# Design review: a minibinder against a Bacteroidota Rieske domain-containing protein

## The surface being covered

The target is a Rieske domain-containing protein from Bacteroidota, and the binder is a 77-residue minibinder. The covered surface centers on an exposed, largely greasy strand. Beside it lie a loop with both charged and aromatic side chains, a short helical patch, and a few outlying hydrophobic residues. All structures and outcomes here are computed: each verdict is a predicted shift in binding, and nobody has measured it.

Target sequence: MILSKEYNWHWLAKSKEEIDFGKYDIIQIGIAEKIICLAKFKDGLYAYQALCPHAGAKMVMGYIDAQGNAVCPLHRFKFALKNGYNVTGEGYNMKIYPIQINDEGVFVGFRG

Starting binder sequence: MKTLRARLTPDGLFELRYPGPGRPGEEIEISIARRGFPEEARAAAGEIRVPVPDDATNAEIFAAFRAAVDEYERRLQ

Folding the sequences together gives this model.
Amino acid sequence: MILSKEYNWHWLAKSKEEIDFGKYDIIQIGIAEKIICLAKFKDGLYAYQALCPHAGAKMVMGYIDAQGNAVCPLHRFKFALKNGYNVTGEGYNMKIYPIQINDEGVFVGFRG
Amino acid sequence: MKTLRARLTPDGLFELRYPGPGRPGEEIEISIARRGFPEEARAAAGEIRVPVPDDATNAEIFAAFRAAVDEYERRLQ
């Protein structure tokens, strides 16, 4: 198992398929004293901050659009899942967290 | 079998806490949004039962949580 040492890695699941989103696009997870969102988009898994950077709305109550953006439920600001950039131009960026998947599981990384 | 208790929060979430499979003593909280719940709305807090095997894996706990939420939401319709 080879994980980047610049992060503290936390195990989430045995495999990507074990994270059952059901009919939801987004779940919220509290782990290691952080609250984050996990979202599935196509065959990718993404982790990002739980609160919208604009006004603190709960991103878990939003949705993922067809272009792979997390959409804030309050003011509909959009943030790209792959890099957190604000694609609707309001000037707020969303923090994303790295996901690594290997033969030991699915991990999320936090800078320590 | 044991029964975990998921909390329905006033601001529209289902929340479940359980011991994580990773580091000793680490607790995981999983939350999903109630379907159709307005962002600004408030509701009474509540609880739903989540039955799981005594030795349930993380995957089994999550699946049981999802099943309990789906059942709760089905009954609201």

On the target, the strand is I26 to G30, the loop runs from I19 to Y24, and W11, L12, E18, K58, V60 and M61 fill in the edges. The starting binder brings two main elements. Its strand 3 pairs with the target strand through backbone hydrogen bonds from E29 to G30 and from S31 to Q28, while I32 rests against Y24 and I27. Its helix 1 lies over W11, E18, G22 and Y24, using N58, A59, R66 and E73. In a binder loop, D11 forms a salt bridge with K58.

## D11P with D70A

Relative to the best design so far, here the starting one, D11P with D70A is predicted to disfavor complex formation strongly. D11 gives up its salt bridge with target K58, and D70, on helix 1, gives up slight contact with K23 and Y24. The model settles on no reliable placement, so no new contacts can be read. Both substitutions remove a negative charge near a target lysine, which may contribute, but the pair cannot be separated. The starting design stands.

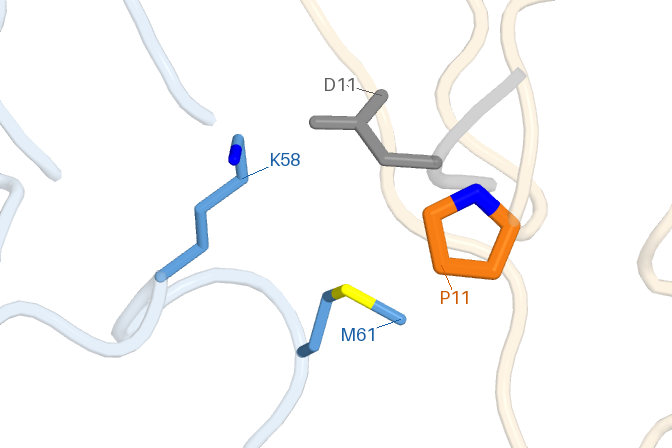
D11P laid onto the earlier design's pose, near target K58 and M61, with the old side chain gray, the new one orange and the target residues blue. Throughout, dashed lines are the polar contacts of just the one model drawn; the text goes by what most predictions agree on, which may be fewer bonds.

## D11P with F62W

It is D11P with F62W that is being evaluated, and the resulting binder is predicted to be a far tighter binder of the target than the best design so far. F62, on helix 1, only grazes E18 and I19; W62 reaches I19, I27 and I29. P11 trades the K58 salt bridge for contact with M61. Elsewhere, R23 meets H10 and R35 hydrogen-bonds to the backbone of V60 and G62, while E73 loses its hydrogen bond to Y24. The larger aromatic ring plausibly suits this greasy patch, though D11P shares the credit. Both substitutions are carried forward.

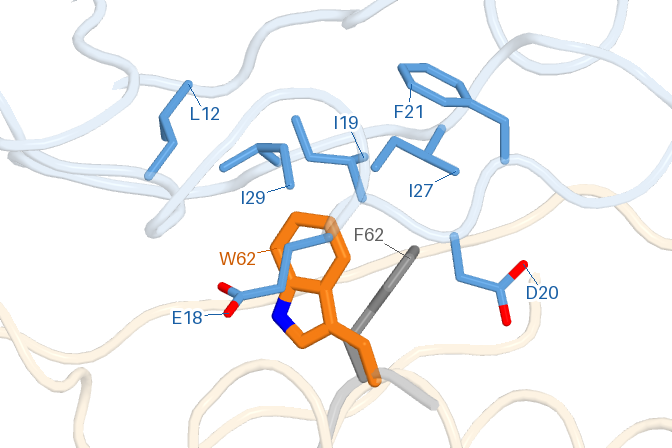
F62W beside target residues I19, I27 and I29.

## I30Y with A33L

Note on I30Y with A33L: the pair is predicted to weaken affinity for the target greatly. Both residues sit on strand 3. I30 lightly touches Q28 and I29, and A33 rests against M61. With the substitutions, the model finds no dependable pose. Both new side chains are bulkier, so crowding along the paired strands is a reasonable suspicion, but not a demonstrated cause. Neither is kept.

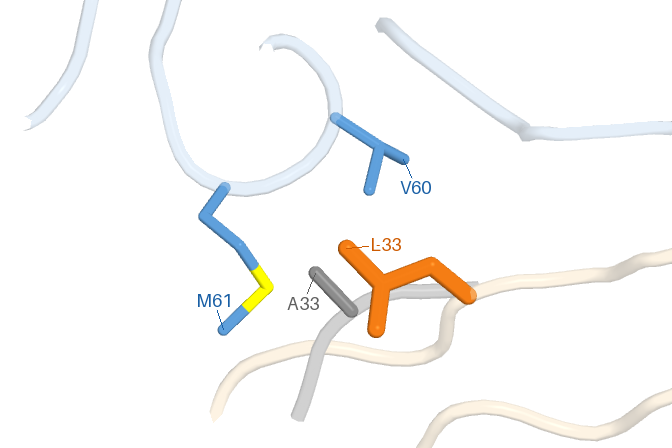
A33L near target residues V60 and M61.

## P10Y with R23Y

Looking at P10Y with R23Y, the predicted call is that it sharply reduces binding. P10, in a loop, has no lasting contact to lose. R23, in another loop, hydrogen-bonds to the backbone of W9 and lies against H10. Once both are tyrosine, the binder has no trustworthy placement. Tyrosine lacks arginine's positive charge and long reach, which may matter at position 23, but the two changes are not isolated. The previous design stays.

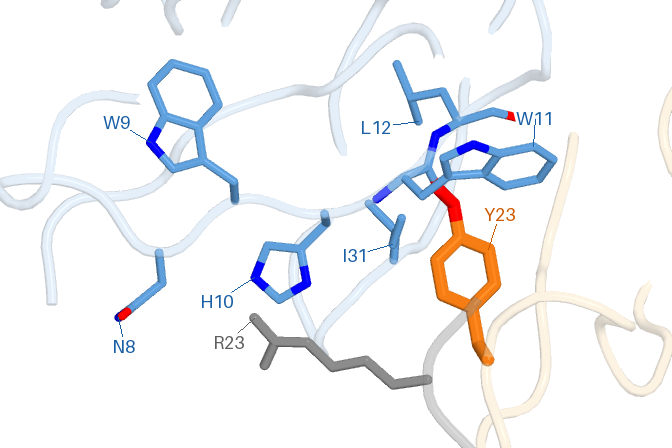
R23Y near target residues W9 and H10.

## R34M

The predicted affinity of the R34M candidate, set against the best design so far, comes out ahead. R34 sits in the loop after strand 3 and has no lasting target contact, and neither does M34. Nearby, I28 now meets I29, while L13 loses its contact with K58. These small shifts do not really explain the gain. M34 joins P11 and W62 in the design carried forward.

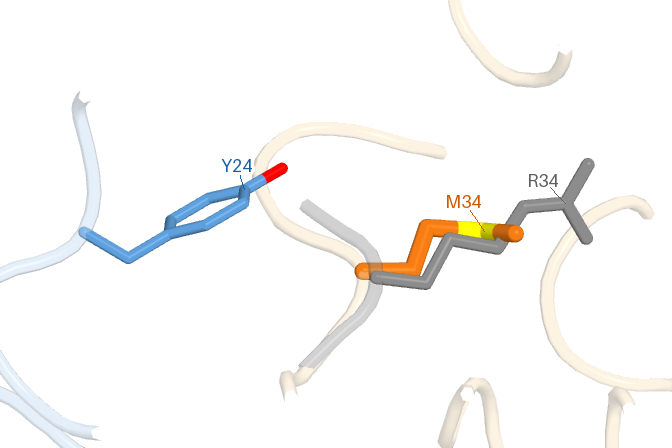
R34M, with target residue Y24 shown for reference.

## G36S with R66A

For the G36S and R66A candidate, the model predicts a gain in affinity. This looks odd on a contact tally. R66, on helix 1, touches D20, F21, G22 and Y24 and hydrogen-bonds to the backbone of D20 and F21; A66 keeps only F21. G36, in a loop, touches nothing lasting before or after. Meanwhile W62 adds L12, and R35 turns to K23, contacting it and hydrogen-bonding to its backbone. R23 and E26 let go of H10. The smaller alanine may let neighbors settle better, but the contacts do not prove it, and the pair is not separated. Both substitutions are carried forward.

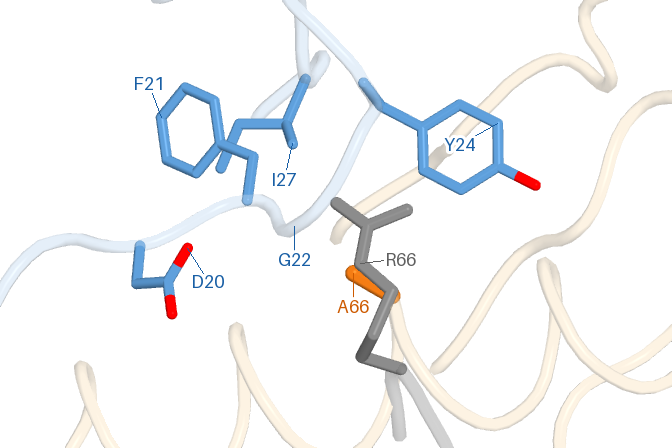
R66A near target residues D20, F21, G22 and Y24.

## L13W with R35K

Relative to the best design so far, L13W with R35K is predicted to disfavor complex formation by a wide margin. L13, on strand 2, has only slight contact with K58 and V60. R35 contacts K23 and Y24 and hydrogen-bonds to the backbone of K23. The candidate yields no reliable pose. Lysine keeps the positive charge at position 35, so losing charge there cannot be the reason; the bulk of W13 may be, but the pairing leaves this open. The design is unchanged.

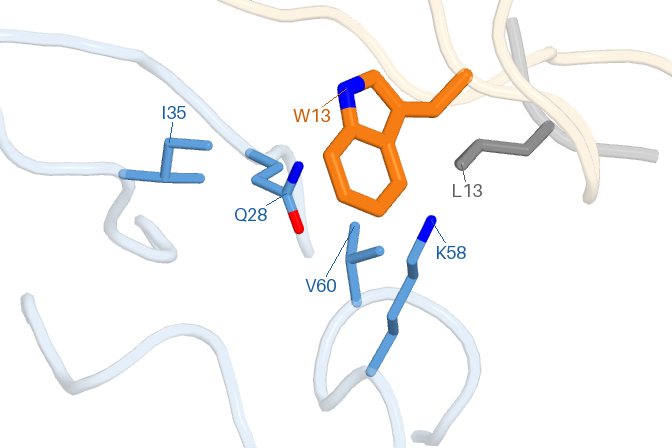
L13W near target residues K58 and V60.

## R23D with E73Q

It is R23D with E73Q that is being evaluated, and the resulting binder is predicted to be a much looser binder of the target than the best design so far. R23 now has no lasting contact, and D23 has none either. On helix 1, E73 forms a salt bridge with K23 and a hydrogen bond to Y24; Q73 keeps only the hydrogen bond. Glutamine is neutral, so the lost charge pairing is a likely contributor, although R23D changes charge too. Both are dropped.

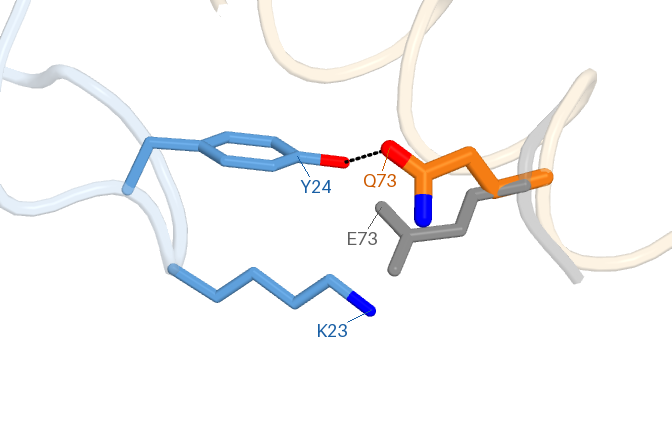
E73Q facing target residues K23 and Y24.

## N58L

Note on N58L: it is predicted to weaken affinity for the target greatly, and here one substitution stands alone. N58, on helix 1, hydrogen-bonds to the backbone of L12. L58 merely brushes L12, and a new contact between L13 and M61 does not make up for it. Leucine's side chain cannot hydrogen-bond, which probably accounts for part of the loss. N58 stays.

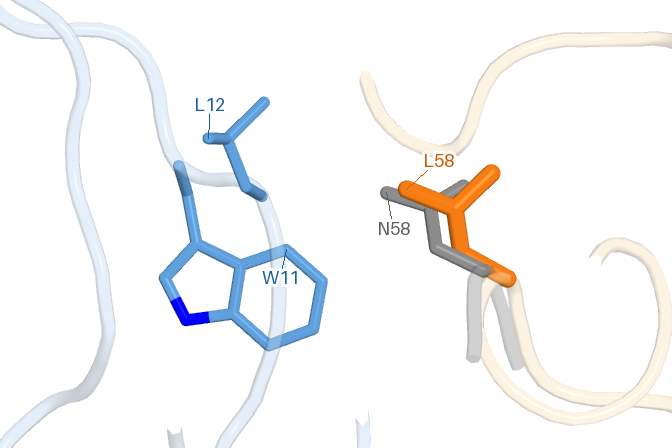
N58L near target residues W11 and L12.

## V69F with E73I

Looking at V69F with E73I, the predicted call is a large reduction in binding. Both sit on helix 1: V69 rests against Y24, and E73 holds its salt bridge with K23 and hydrogen bond to Y24. The model gives no dependable pose for the candidate. Isoleucine offers neither charge nor a polar group for K23 and Y24, a plausible cause, but V69F may share the blame. Neither is adopted.

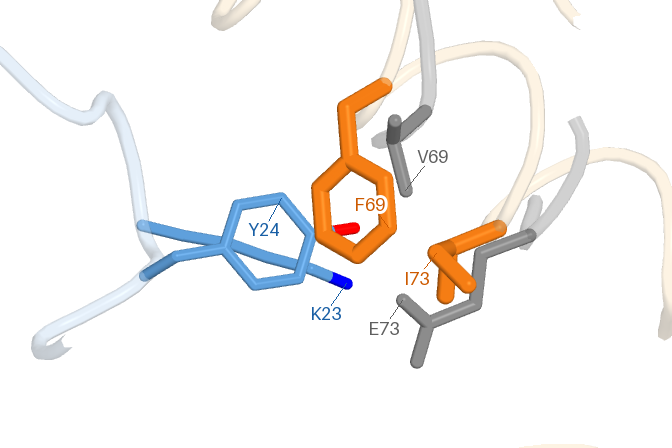
V69F and E73I laid onto the earlier design's pose, near target residues K23 and Y24.

## A33P with N58D

The predicted affinity of the A33P and N58D candidate, set against the best design so far, comes out far behind. A33, on strand 3, rests against M61, and N58 hydrogen-bonds to the backbone of L12. Neither contact can be traced afterward, because the placement is no longer reliable. Proline is a poor fit within a strand, which may be enough to upset this edge, but N58D is not ruled out. The design stays as it was.

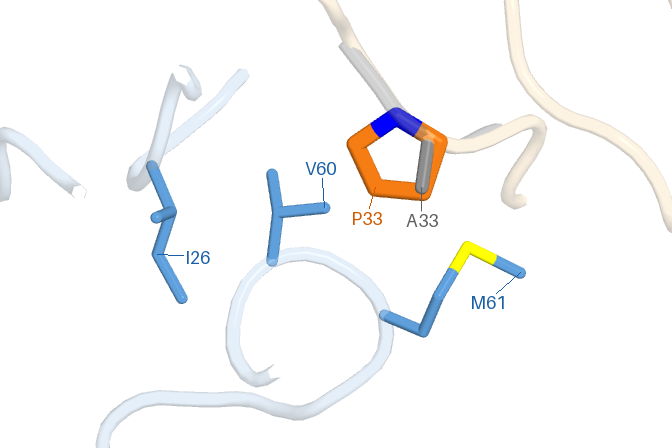
A33P near target residues V60 and M61.

## A33V with A63V

For the A33V and A63V candidate, the model predicts a large loss of affinity. Yet the contacts grow: V33 touches V60 as well as M61, and V63, on helix 1, meets D20 more firmly than A63 does. The contacts therefore do not explain the result. More touching is evidently not the same as better predicted binding. Both alanines remain.

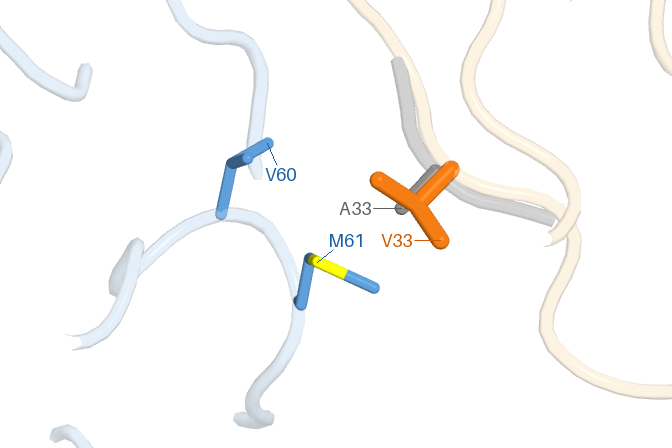
A33V near target residues V60 and M61.

## W62F with A66R

Relative to the best design so far, W62F with A66R is predicted to disfavor complex formation strongly. W62 covers L12, I19, I27, I29 and L38; F62 keeps only I19. R66 gains a salt bridge with D20 and contacts with G22 and Y24, but P11, I30 and D70 lose their contacts with M61, I29 and K23. The smaller ring's reduced coverage probably hurts, though the two reversals are tested together. W62 and A66 are retained.

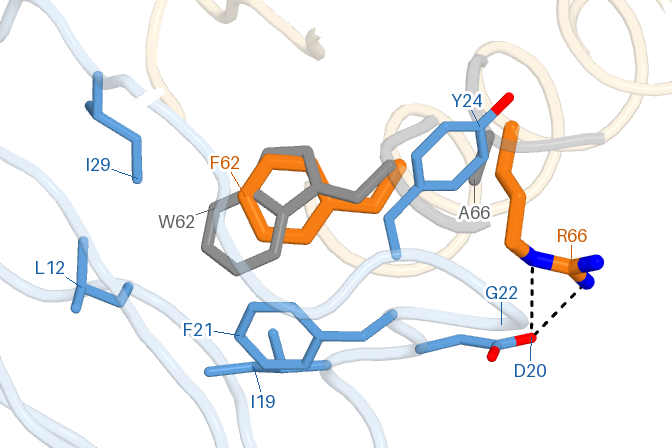
W62F and A66R among target residues L12, I19, D20 and I29.

## I30A

It is I30A that is being evaluated, and the resulting binder is predicted to be a far looser binder of the target than the best design so far. I30, on strand 3, lies against I29. With alanine, the reliable pose disappears. Alanine offers much less hydrophobic surface, a likely reason in a substitution tested alone. I30 stays.

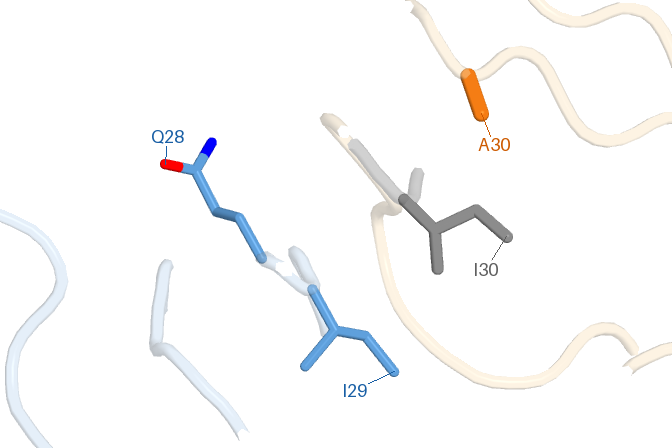
I30A laid onto the earlier design's pose, near target residues Q28 and I29.

## R35F with E73I

Note on R35F with E73I: the pair is predicted to weaken affinity for the target greatly. R35 contacts K23 and Y24 and hydrogen-bonds to the backbone of K23; E73 pairs with K23 and hydrogen-bonds to Y24. No dependable pose remains. Two polar side chains become greasy beside a lysine, which probably costs something, but their shares are unknown. Neither is kept.

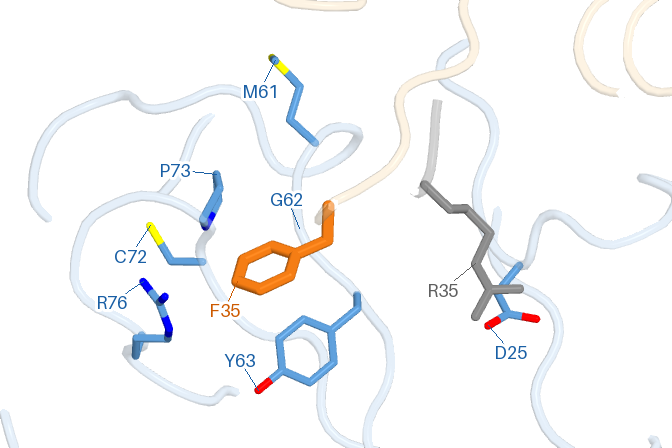
R35F laid onto the earlier design's pose, with target residues including M61, G62 and Y63.

## D70P

Looking at D70P, the predicted call is that it reduces binding, plainly rather than drastically. D70, on helix 1, forms a salt bridge with K23, and its backbone hydrogen-bonds to Y24. P70 still touches both residues but loses both bonds. P11 also leaves M61, and R35 leaves K23. Neutral proline cannot replace the charge pairing, a likely part of the cost. D70 stays.

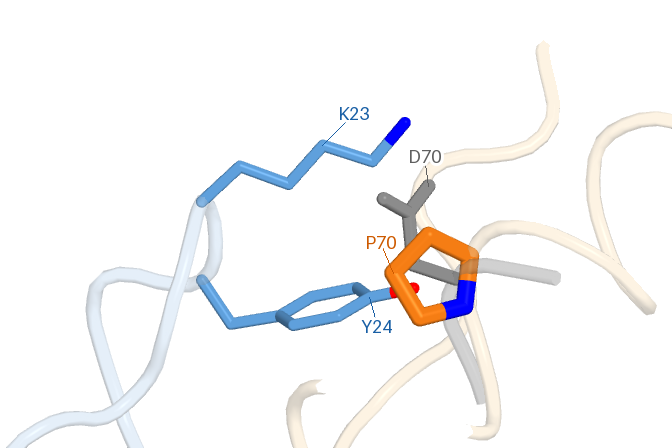
D70P near target residues K23 and Y24.

## The resulting design

The best design overall carries D11P, R34M, G36S, F62W and R66A, and is predicted to bind far better than the starting one.

Final binder sequence: MKTLRARLTPPGLFELRYPGPGRPGEEIEISIAMRSFPEEARAAAGEIRVPVPDDATNAEIWAAFAAAVDEYERRLQ

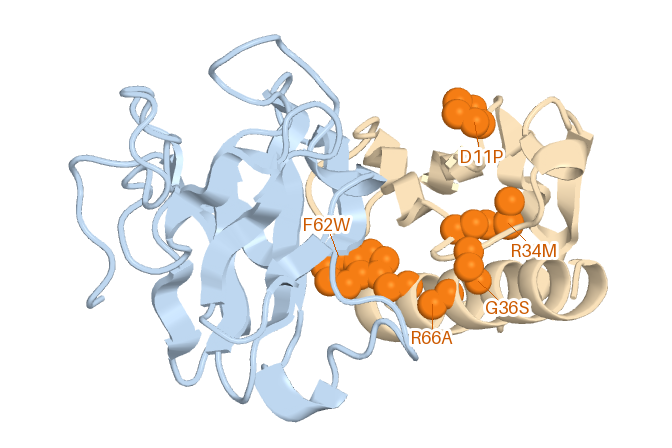
The whole final complex, with the target pale blue, the binder pale orange and the side chains that differ from the start shown as orange spheres.

## What this target wants from a binder

The predictions favor a broad aromatic side chain at position 62, over L12, I19, I27, I29 and L38. Tryptophan appears in the gain and phenylalanine in the loss, though each time with a partner substitution. On strand 3, keep isoleucine at 30: alanine fails alone, and tyrosine fails in a pair. Keep alanine at 33, since leucine, proline and valine all fail, always in company.

Around K23 and Y24, the predictions favor acidic side chains at 70 and 73. D70P alone is worse, while the evidence against D70A, E73Q and E73I comes from pairs. Arginine at 35 is the safe choice, with lysine and phenylalanine both failing in pairs. Asparagine at 58 looks important for reaching the backbone of L12; leucine fails there alone.

Small alanine at 66 seems preferable to arginine, even though arginine makes more contacts, but no trial isolates it. M34 helps on its own for reasons the contacts do not show. Above all, avoid judging a substitution by how much it touches: the predictions favor a well-fitted greasy center and matched charges at K23 over sheer contact.